# Mutating a minibinder against an S24 family peptidase

The surface this binder covers, on an S24 family peptidase from Desulfovibrionaceae, is a stretch of β-strands and their adjoining loops. It offers prolines, alanines, a valine and tyrosines for packing, with charged side chains nearby. The binder, a 66-residue miniprotein, meets it mainly with its own strands.

Target sequence: MDAKVTAAGNGLPTPEHEDYYAVPLVDEAGAGPGIIPQGQLLSWFLVWRHQETIRHRADLIAVRIAKGSDSMAPTLAPGDIVLVDRQDKNADRPGRIMLVMDPDGAGKVKRVHAQHLPEEKDYRLTYYSDNAAAYPPEVYSLKRDFEGDWHRAIVGRVIWAWSDVSGK

Starting binder: RRRYLKSIKKGNNFFFIYQDDDRYELVVLRRKDGKTELYFFDLDEDEFEDIFDNFDDYDFSFYIKN

Here is the predicted structure of the unmutated complex.
């Protein structure tokens, strides 16, 4: 039996190249603020420009979760690609998944908890993992560990993720 | 600066012990009903020794907020 299903729709034009953002793809080691060095660009990652949750964002990068990086399991797996909005560094709501940096400048994808400590004129900044049994929280002082500079700590908010499940 | 020492899971809670110079801290990570909460406690030396020396059998009820 030859079952051929044709979807017929009204009013949707065929996608063109200008309907996509070409977002730079880097691995976690190359993920950070600022201009991406040419040697760290893995490829371009195309995203639908008109996606409601994407269309208003002006500074996007795509980051591949490193092989062996299972700290966000089961939410994110090694090989997953996350879309990061580098203009969204808001951690007021706890538990957002963000691309962050430790004090040594290493990029990581973690949940973030930021607590204002008014008497110390500081913030307690905690990066924590969905794989909590294996990966303890990293607890920092914004003032002492990041020179009081949020841009040294938070790169941007993860808004989308894609997994390659073809081998499953 | 903060150094992770050890942790244990009991029910819906993870208990993480840290050292920051001469101070000790307990971080409680609680997962319940799809929500994750973090609680932070400074430990004096007596609290730390009691928790650390009896870690596997310690009753963390005081540090669990409901």

All structures and binding changes here are computed predictions, not measurements. Each design is compared with its parent, the best binder up to that point. Mutations are always in the binder, and every residue mentioned with a number above 66 is the target's; the rest are the binder's.

## Arg31His

The binder's Arg31 hydrogen-bonds to the backbone of the target's Asp130. Under Arg31His, predicted affinity goes down. His31 makes no lasting contact, probably because it is too short to reach that loop.

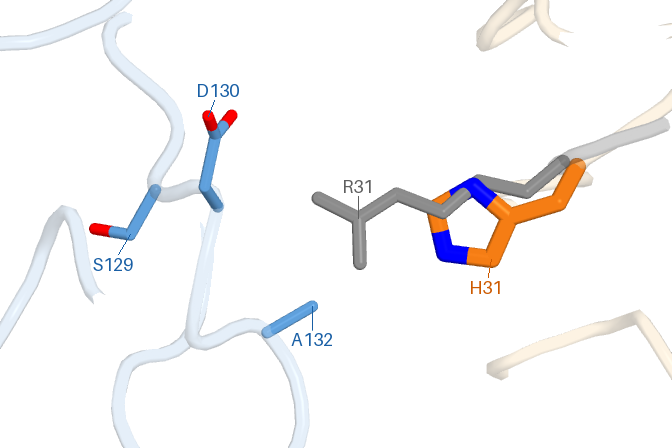
Arg31His near Ser129, Asp130 and Ala132, with the old side chain gray, the new one orange and target residues blue. Dashes in these pictures mark polar contacts in a single prediction; the text counts only contacts that most of the models share.

## Arg2Tyr + Phe16Trp + Arg31Ile

Arg2 lies against Val139, near the similarly charged Arg124; Phe16 covers Pro136 and Pro137; Arg31 bonds to Asp130. Together, the mutations appear to impair modelled binding.

Tyr2 hydrogen-bonds to Arg124 and the Val139 backbone, and Trp16 adds contact with Ala132, but Ile31 lets go of the target. That loss may outweigh the gains.

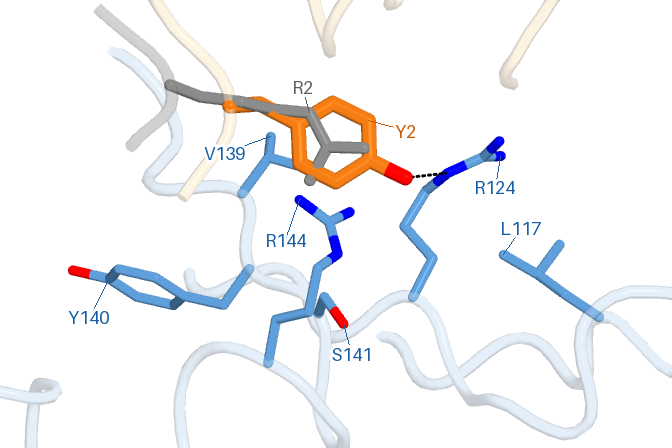
Arg2Tyr beside target residues Arg124, Val139 and Tyr140.

## Phe16Ile + Leu38Ile

Phe16 rests on the two prolines, and Leu38 on His113, Thr126 and Tyr128. Should both become isoleucine, recognition is expected to deteriorate sharply. The binder can no longer be placed reliably. Isoleucine branches close to the backbone and may fit either site poorly.

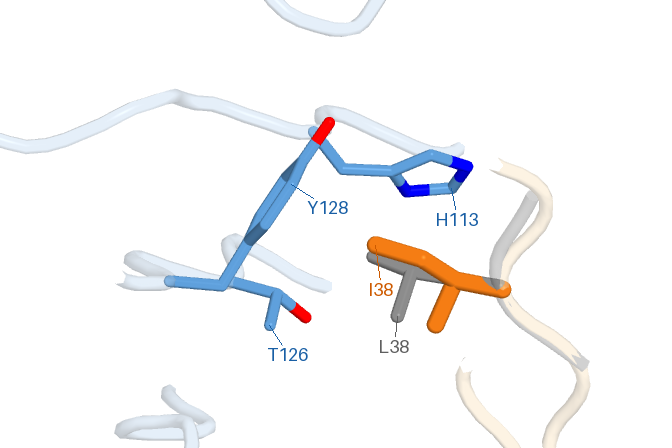
Leu38Ile, overlaid on the parent's pose, with target residues His113, Thr126 and Tyr128.

## Arg2Lys + Phe16Ile + Leu29Phe

This design changes Arg2 by Val139, Phe16 on the prolines and Leu29 on Tyr128. The predicted outcome is a steep decline, with no dependable binding arrangement. Phe16Ile is shared with the previous design, which makes it a suspect, although neither isolates it.

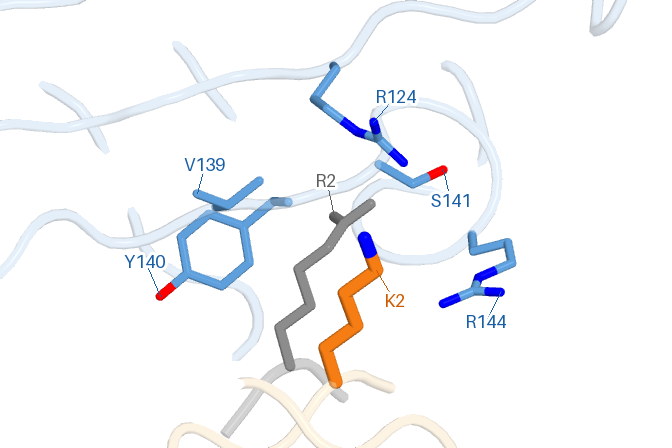
Arg2Lys beside target residues Arg124, Val139 and Arg144.

## Arg1Met + Phe40Ile + Phe62Gln

Arg1 grazes Arg144 and Asp145, Phe40 leans on His113 and Arg124, and Phe62 has no persistent target contact. The variant's computed affinity comes out far behind the parent's. Its placement is too uncertain for contacts to show which mutation is responsible.

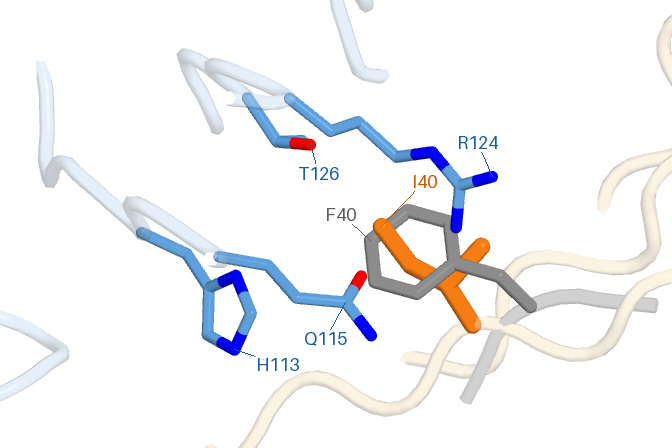
Phe40Ile with target residues His113, Arg124 and Thr126.

## Arg1Asn + Tyr4Phe

Arg1 sits at the fringe by Arg144 and Asp145, while Tyr4 touches Pro136. Under these mutations, predicted affinity falls. Phe4 keeps the proline contact, Asn1 finds no partner, and Tyr18 slips off Val139. These small shifts leave the cause unclear.

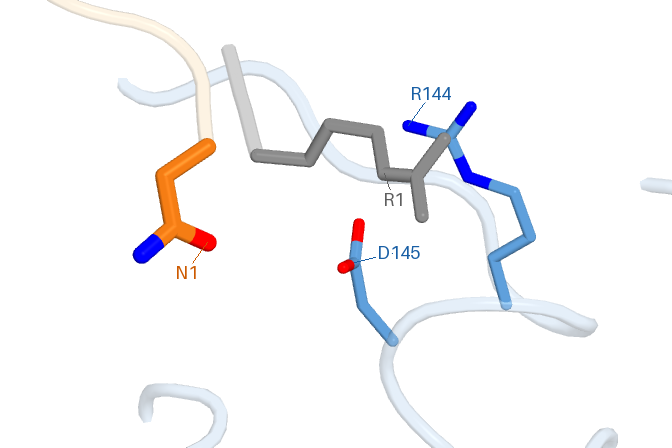
Arg1Asn near target residues Arg144 and Asp145.

## Tyr18Leu + Arg31His

Tyr18 touches Val139 and hydrogen-bonds to the backbone of Pro137, as Arg31 does to that of Asp130. The pair of mutations appears to impair modelled binding severely, and no reliable complex emerges. Arg31His is unfavorable alone, and removing the tyrosine's ring and hydroxyl plausibly adds to the damage.

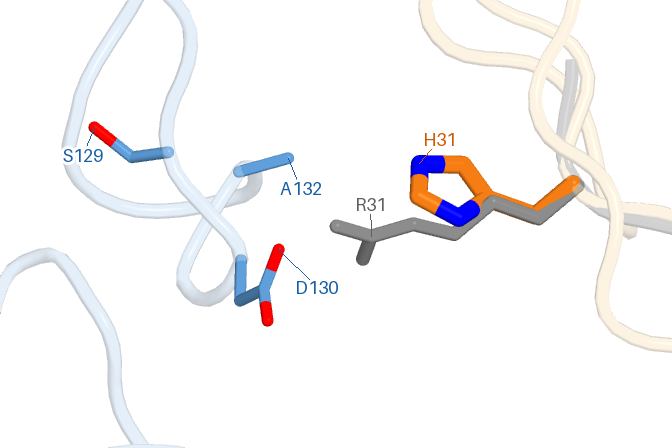
Arg31His, overlaid on the parent's pose, with target residues Ser129, Asp130 and Ala132.

## Tyr4Leu + Phe14Tyr + Arg23Asp

Tyr4 meets Pro136, Phe14 covers Ala132 and Ala133, and Arg23 has no regular partner on the target. With all three replaced, recognition is expected to deteriorate. Leu4 and Tyr14 keep the same neighbors and Asp23 stays unengaged, so the contacts do not explain the result.

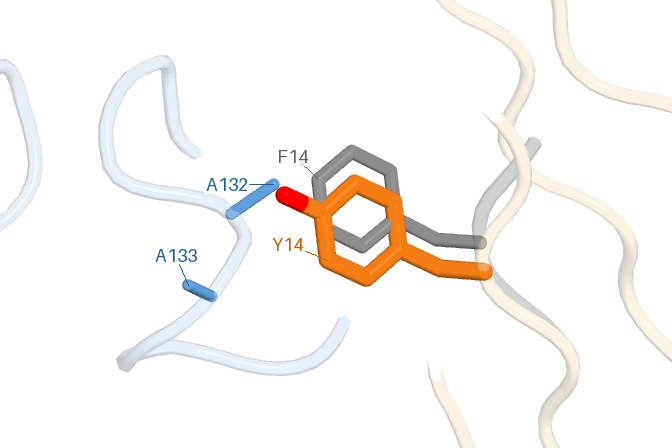
Phe14Tyr with target residues Ala132 and Ala133.

## Arg2Ile + Tyr4Met + Arg31Glu

The mutations replace Arg2 on Val139, Tyr4 on Pro136 and Arg31 at Asp130. The computed outcome is a large decline in binding.

Ile2 and Met4 still provide packing, but Glu31 only brushes Asp130 and Ala132. Its carboxylate cannot donate arginine's hydrogen bond and may be repelled by the aspartate.

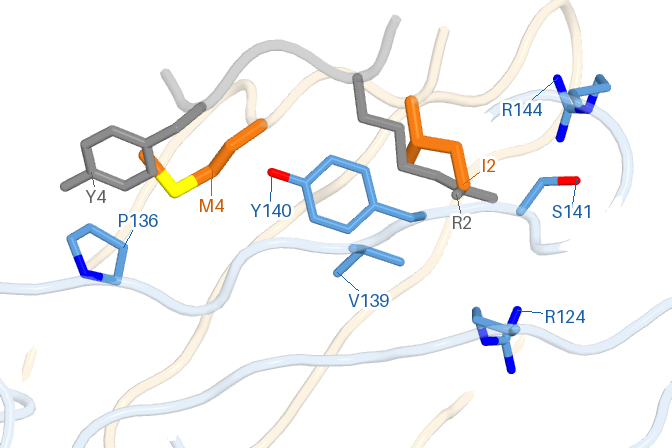
Arg2Ile + Tyr4Met with target residues Pro136, Val139 and Tyr140.

## Lys9Gln + Phe40Ile

Lys9 has no lasting hold on the target, and Phe40 lies against His113 and Arg124. This variant's predicted affinity comes out ahead, and it becomes the parent.

Ile40 retains Arg124, and Gln9 skims Ala133. Elsewhere, Tyr4 leaves Pro136, but Arg23 forms a salt bridge with Glu120, Val27 meets Pro137 and Thr36 hydrogen-bonds to Asp130, suggesting that the binder settles differently. Phe40Ile also belongs to an earlier, much poorer design, so its companions evidently matter.

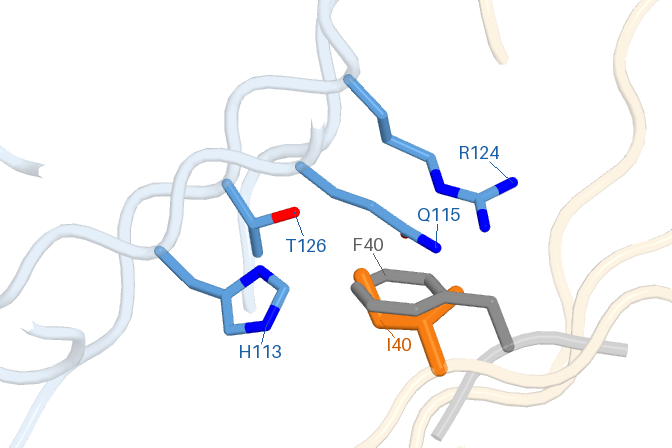
Phe40Ile among target residues His113, Gln115, Arg124 and Thr126.

## Leu29Val

In the new parent, Leu29 touches Tyr128 and Ala132. Under Leu29Val, predicted affinity goes up, and the mutation is carried forward.

Val29 sits against Ala132 and Pro137, and Thr36 now also presses on Asp130. Valine suits a β-strand, and its smaller size may let the binder approach the target's loop more closely.

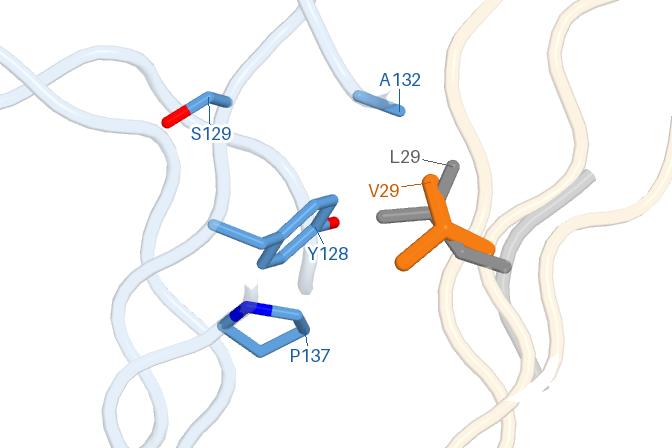
Leu29Val with target residues Tyr128, Ala132 and Pro137.

## Arg2Tyr + Glu25Val + Leu38Val

Arg2 touches Val139 near the positive Arg124 and Arg144, Glu25 forms a salt bridge with Arg124, and Leu38 spans His113, Thr126, Tyr128 and Pro137. The combination appears to improve modelled binding, and all three mutations join the parent.

Tyr2 hydrogen-bonds to Arg124, lies against Arg124, Val139 and Tyr140, and pairs backbone to backbone with Val139. Neighboring Arg1 gains Pro103, Tyr140 and a salt bridge to Asp104. Val25 hardly reaches Arg124, while Val38 keeps His113 and Tyr128. Trading charge repulsion for hydrogen bonds probably helps, and unlike in the earlier Arg2Tyr design, Phe16 and Arg31 are intact.

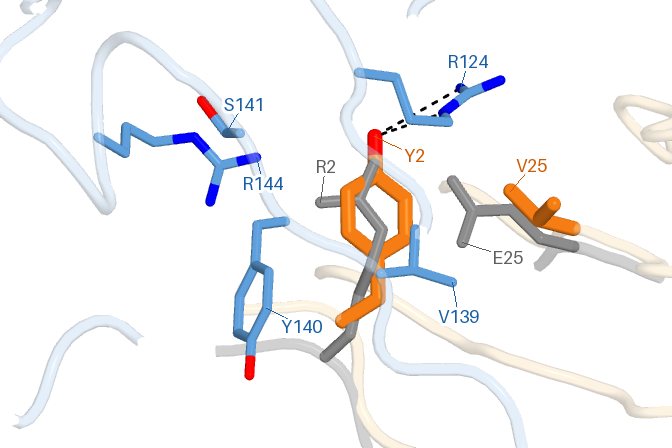
Arg2Tyr + Glu25Val with target residues Arg124, Val139 and Tyr140.

## Phe16Leu + Arg23Tyr

Phe16 covers the prolines, and Arg23 pairs with Glu120. Should both be mutated, recognition is predicted to worsen. Leu16 still touches the prolines and Tyr23 rests against Glu120 and Arg144, but the salt bridge is gone and Tyr4 loses Pro136. Either the missing charge or the missing phenyl ring could be responsible.

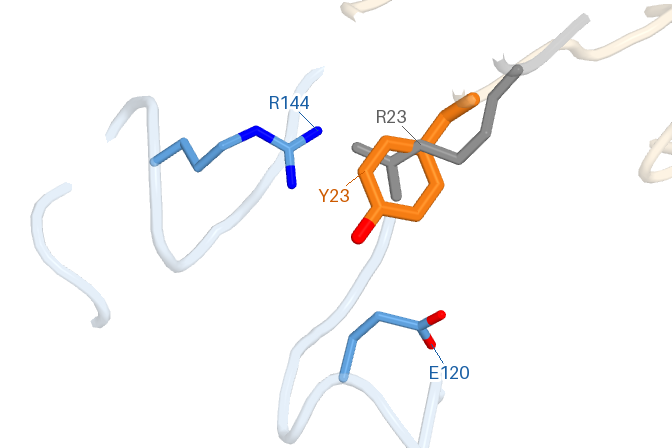
Arg23Tyr with target residues Glu120 and Arg144.

## Asp20Leu

Asp20, which forms a salt bridge with Arg144, becomes leucine. The predicted outcome is essentially no change, and the parent stays. Leu20 lies along Arg144 while Asp21 takes over the salt bridge, which probably compensates.

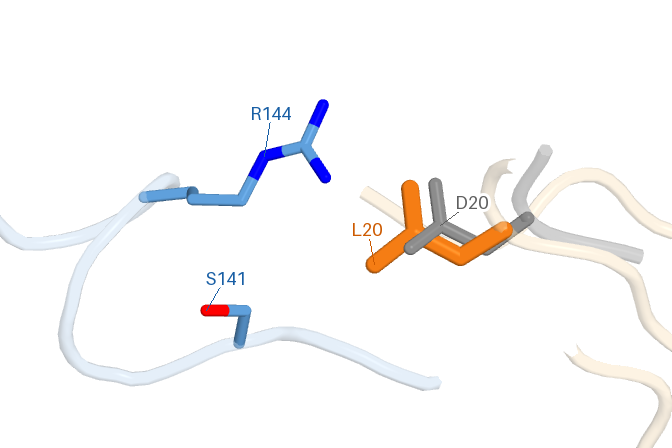
Asp20Leu with target residues Ser141 and Arg144.

## Phe16His + Tyr18Arg

Phe16 and Tyr18 together cover Pro136, Pro137 and Val139. The variant's computed affinity comes out far behind the parent's. His16 stays on the prolines, but Arg18 loses the hydrogen bond to Pro137 and scarcely meets Val139. This nonpolar patch is probably a poor home for more polar side chains.

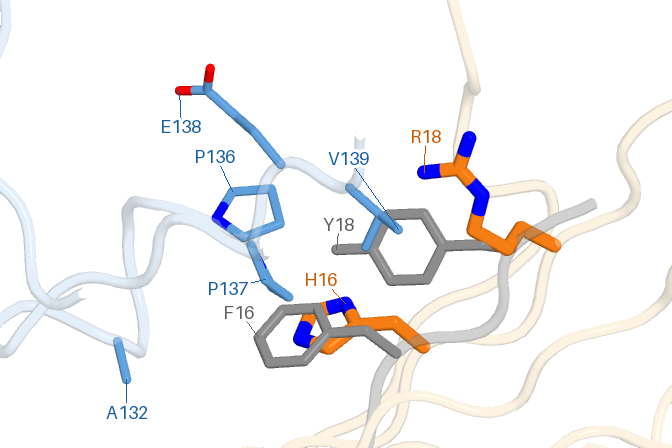
Phe16His + Tyr18Arg with target residues Pro136, Pro137 and Val139.

## Phe14Asp + Val25Arg

Phe14 covers Ala132 and Ala133, and Val25 lies just within reach of Arg124. Under these mutations, predicted affinity drops steeply, and the binder's position becomes uncertain. A carboxylate against alanine methyl groups and a positive charge beside Arg124 are both plausible liabilities.

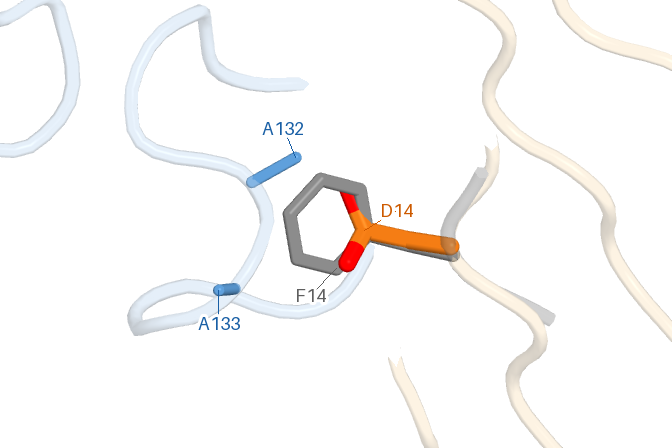
Phe14Asp with target residues Ala132 and Ala133.

## Thr36Lys + Asp42Ser

Thr36 nestles against Arg111, Tyr128 and Asp130, hydrogen-bonding to the last, while Asp42 forms a salt bridge with Arg124. The mutations appear to impair modelled binding greatly.

Lys36 bonds to the Asp130 backbone, Arg31 loses its own bond there, and Phe14 and Val29 leave Ala132. Ser42 offers Arg124 only a hydrogen bond. The long lysine may disturb the fit along the loop while serine weakens the attraction to Arg124.

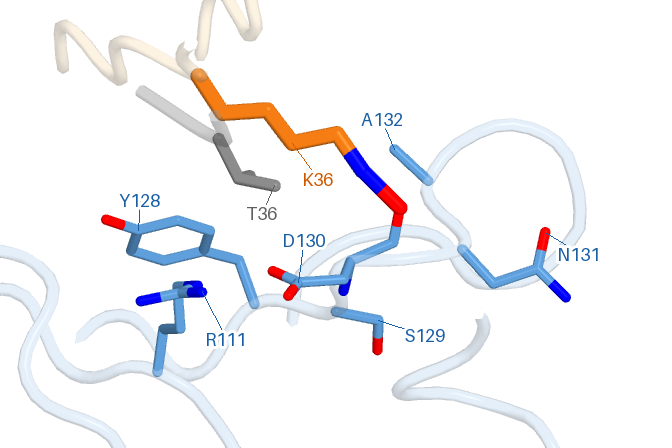
Thr36Lys with target residues Arg111, Tyr128 and Asp130.

## Phe14Ile + Asp42Tyr

Phe14 lies on the alanines, and Asp42 pairs with Arg124. With both replaced, recognition is expected to deteriorate. Ile14 keeps the alanines, and Tyr42 touches Leu117 and hydrogen-bonds to Arg124. However, the salt bridge disappears, along with the bonds from Tyr2 to Arg124 and from Arg31 to the Asp130 backbone, and the new contacts probably cannot make up for them.

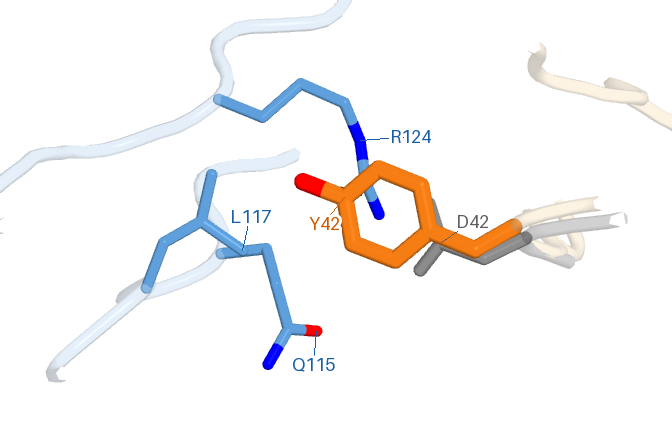
Asp42Tyr with target residues Gln115, Leu117 and Arg124.

## What this target wants from a binder

The best design carries Arg2Tyr + Lys9Gln + Glu25Val + Leu29Val + Leu38Val + Phe40Ile. It is predicted to bind far better than the starting binder, with a confidently modelled interface.

Final binder: RYRYLKSIQKGNNFFFIYQDDDRYVLVVVRRKDGKTEVYIFDLDEDEFEDIFDNFDDYDFSFYIKN

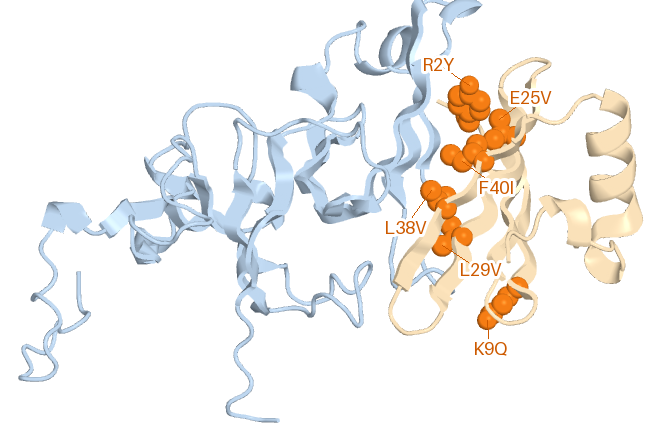
The final complex, with the target pale blue, the binder pale orange and the mutated side chains as orange spheres.

The predictions favor aromatic rings over the target's nonpolar loop residues: Phe14 on the alanines, and Tyr4, Phe16 and Tyr18 on the prolines. Beside them, they favor compact, branched side chains at binder positions 29, 38 and 40. Of the retained mutations, only Leu29Val is tested alone, so the others are supported as combinations.

The preferred polar contacts run from Arg31 and the small Thr36 to Asp130, from Tyr18 to the Pro137 backbone, and from Tyr2 to Arg124 and Val139. Complementary charges complete the interface: Arg1 with Asp104, Arg23 with Glu120, Asp42 with Arg124, and an aspartate at position 20 or 21 with Arg144.

The predictions disfavor replacing Arg31. On the evidence of combined mutations, they also argue against replacing Phe16 or Tyr18, putting charges on the nonpolar patch, lengthening residue 36 or removing the negative charge at position 42.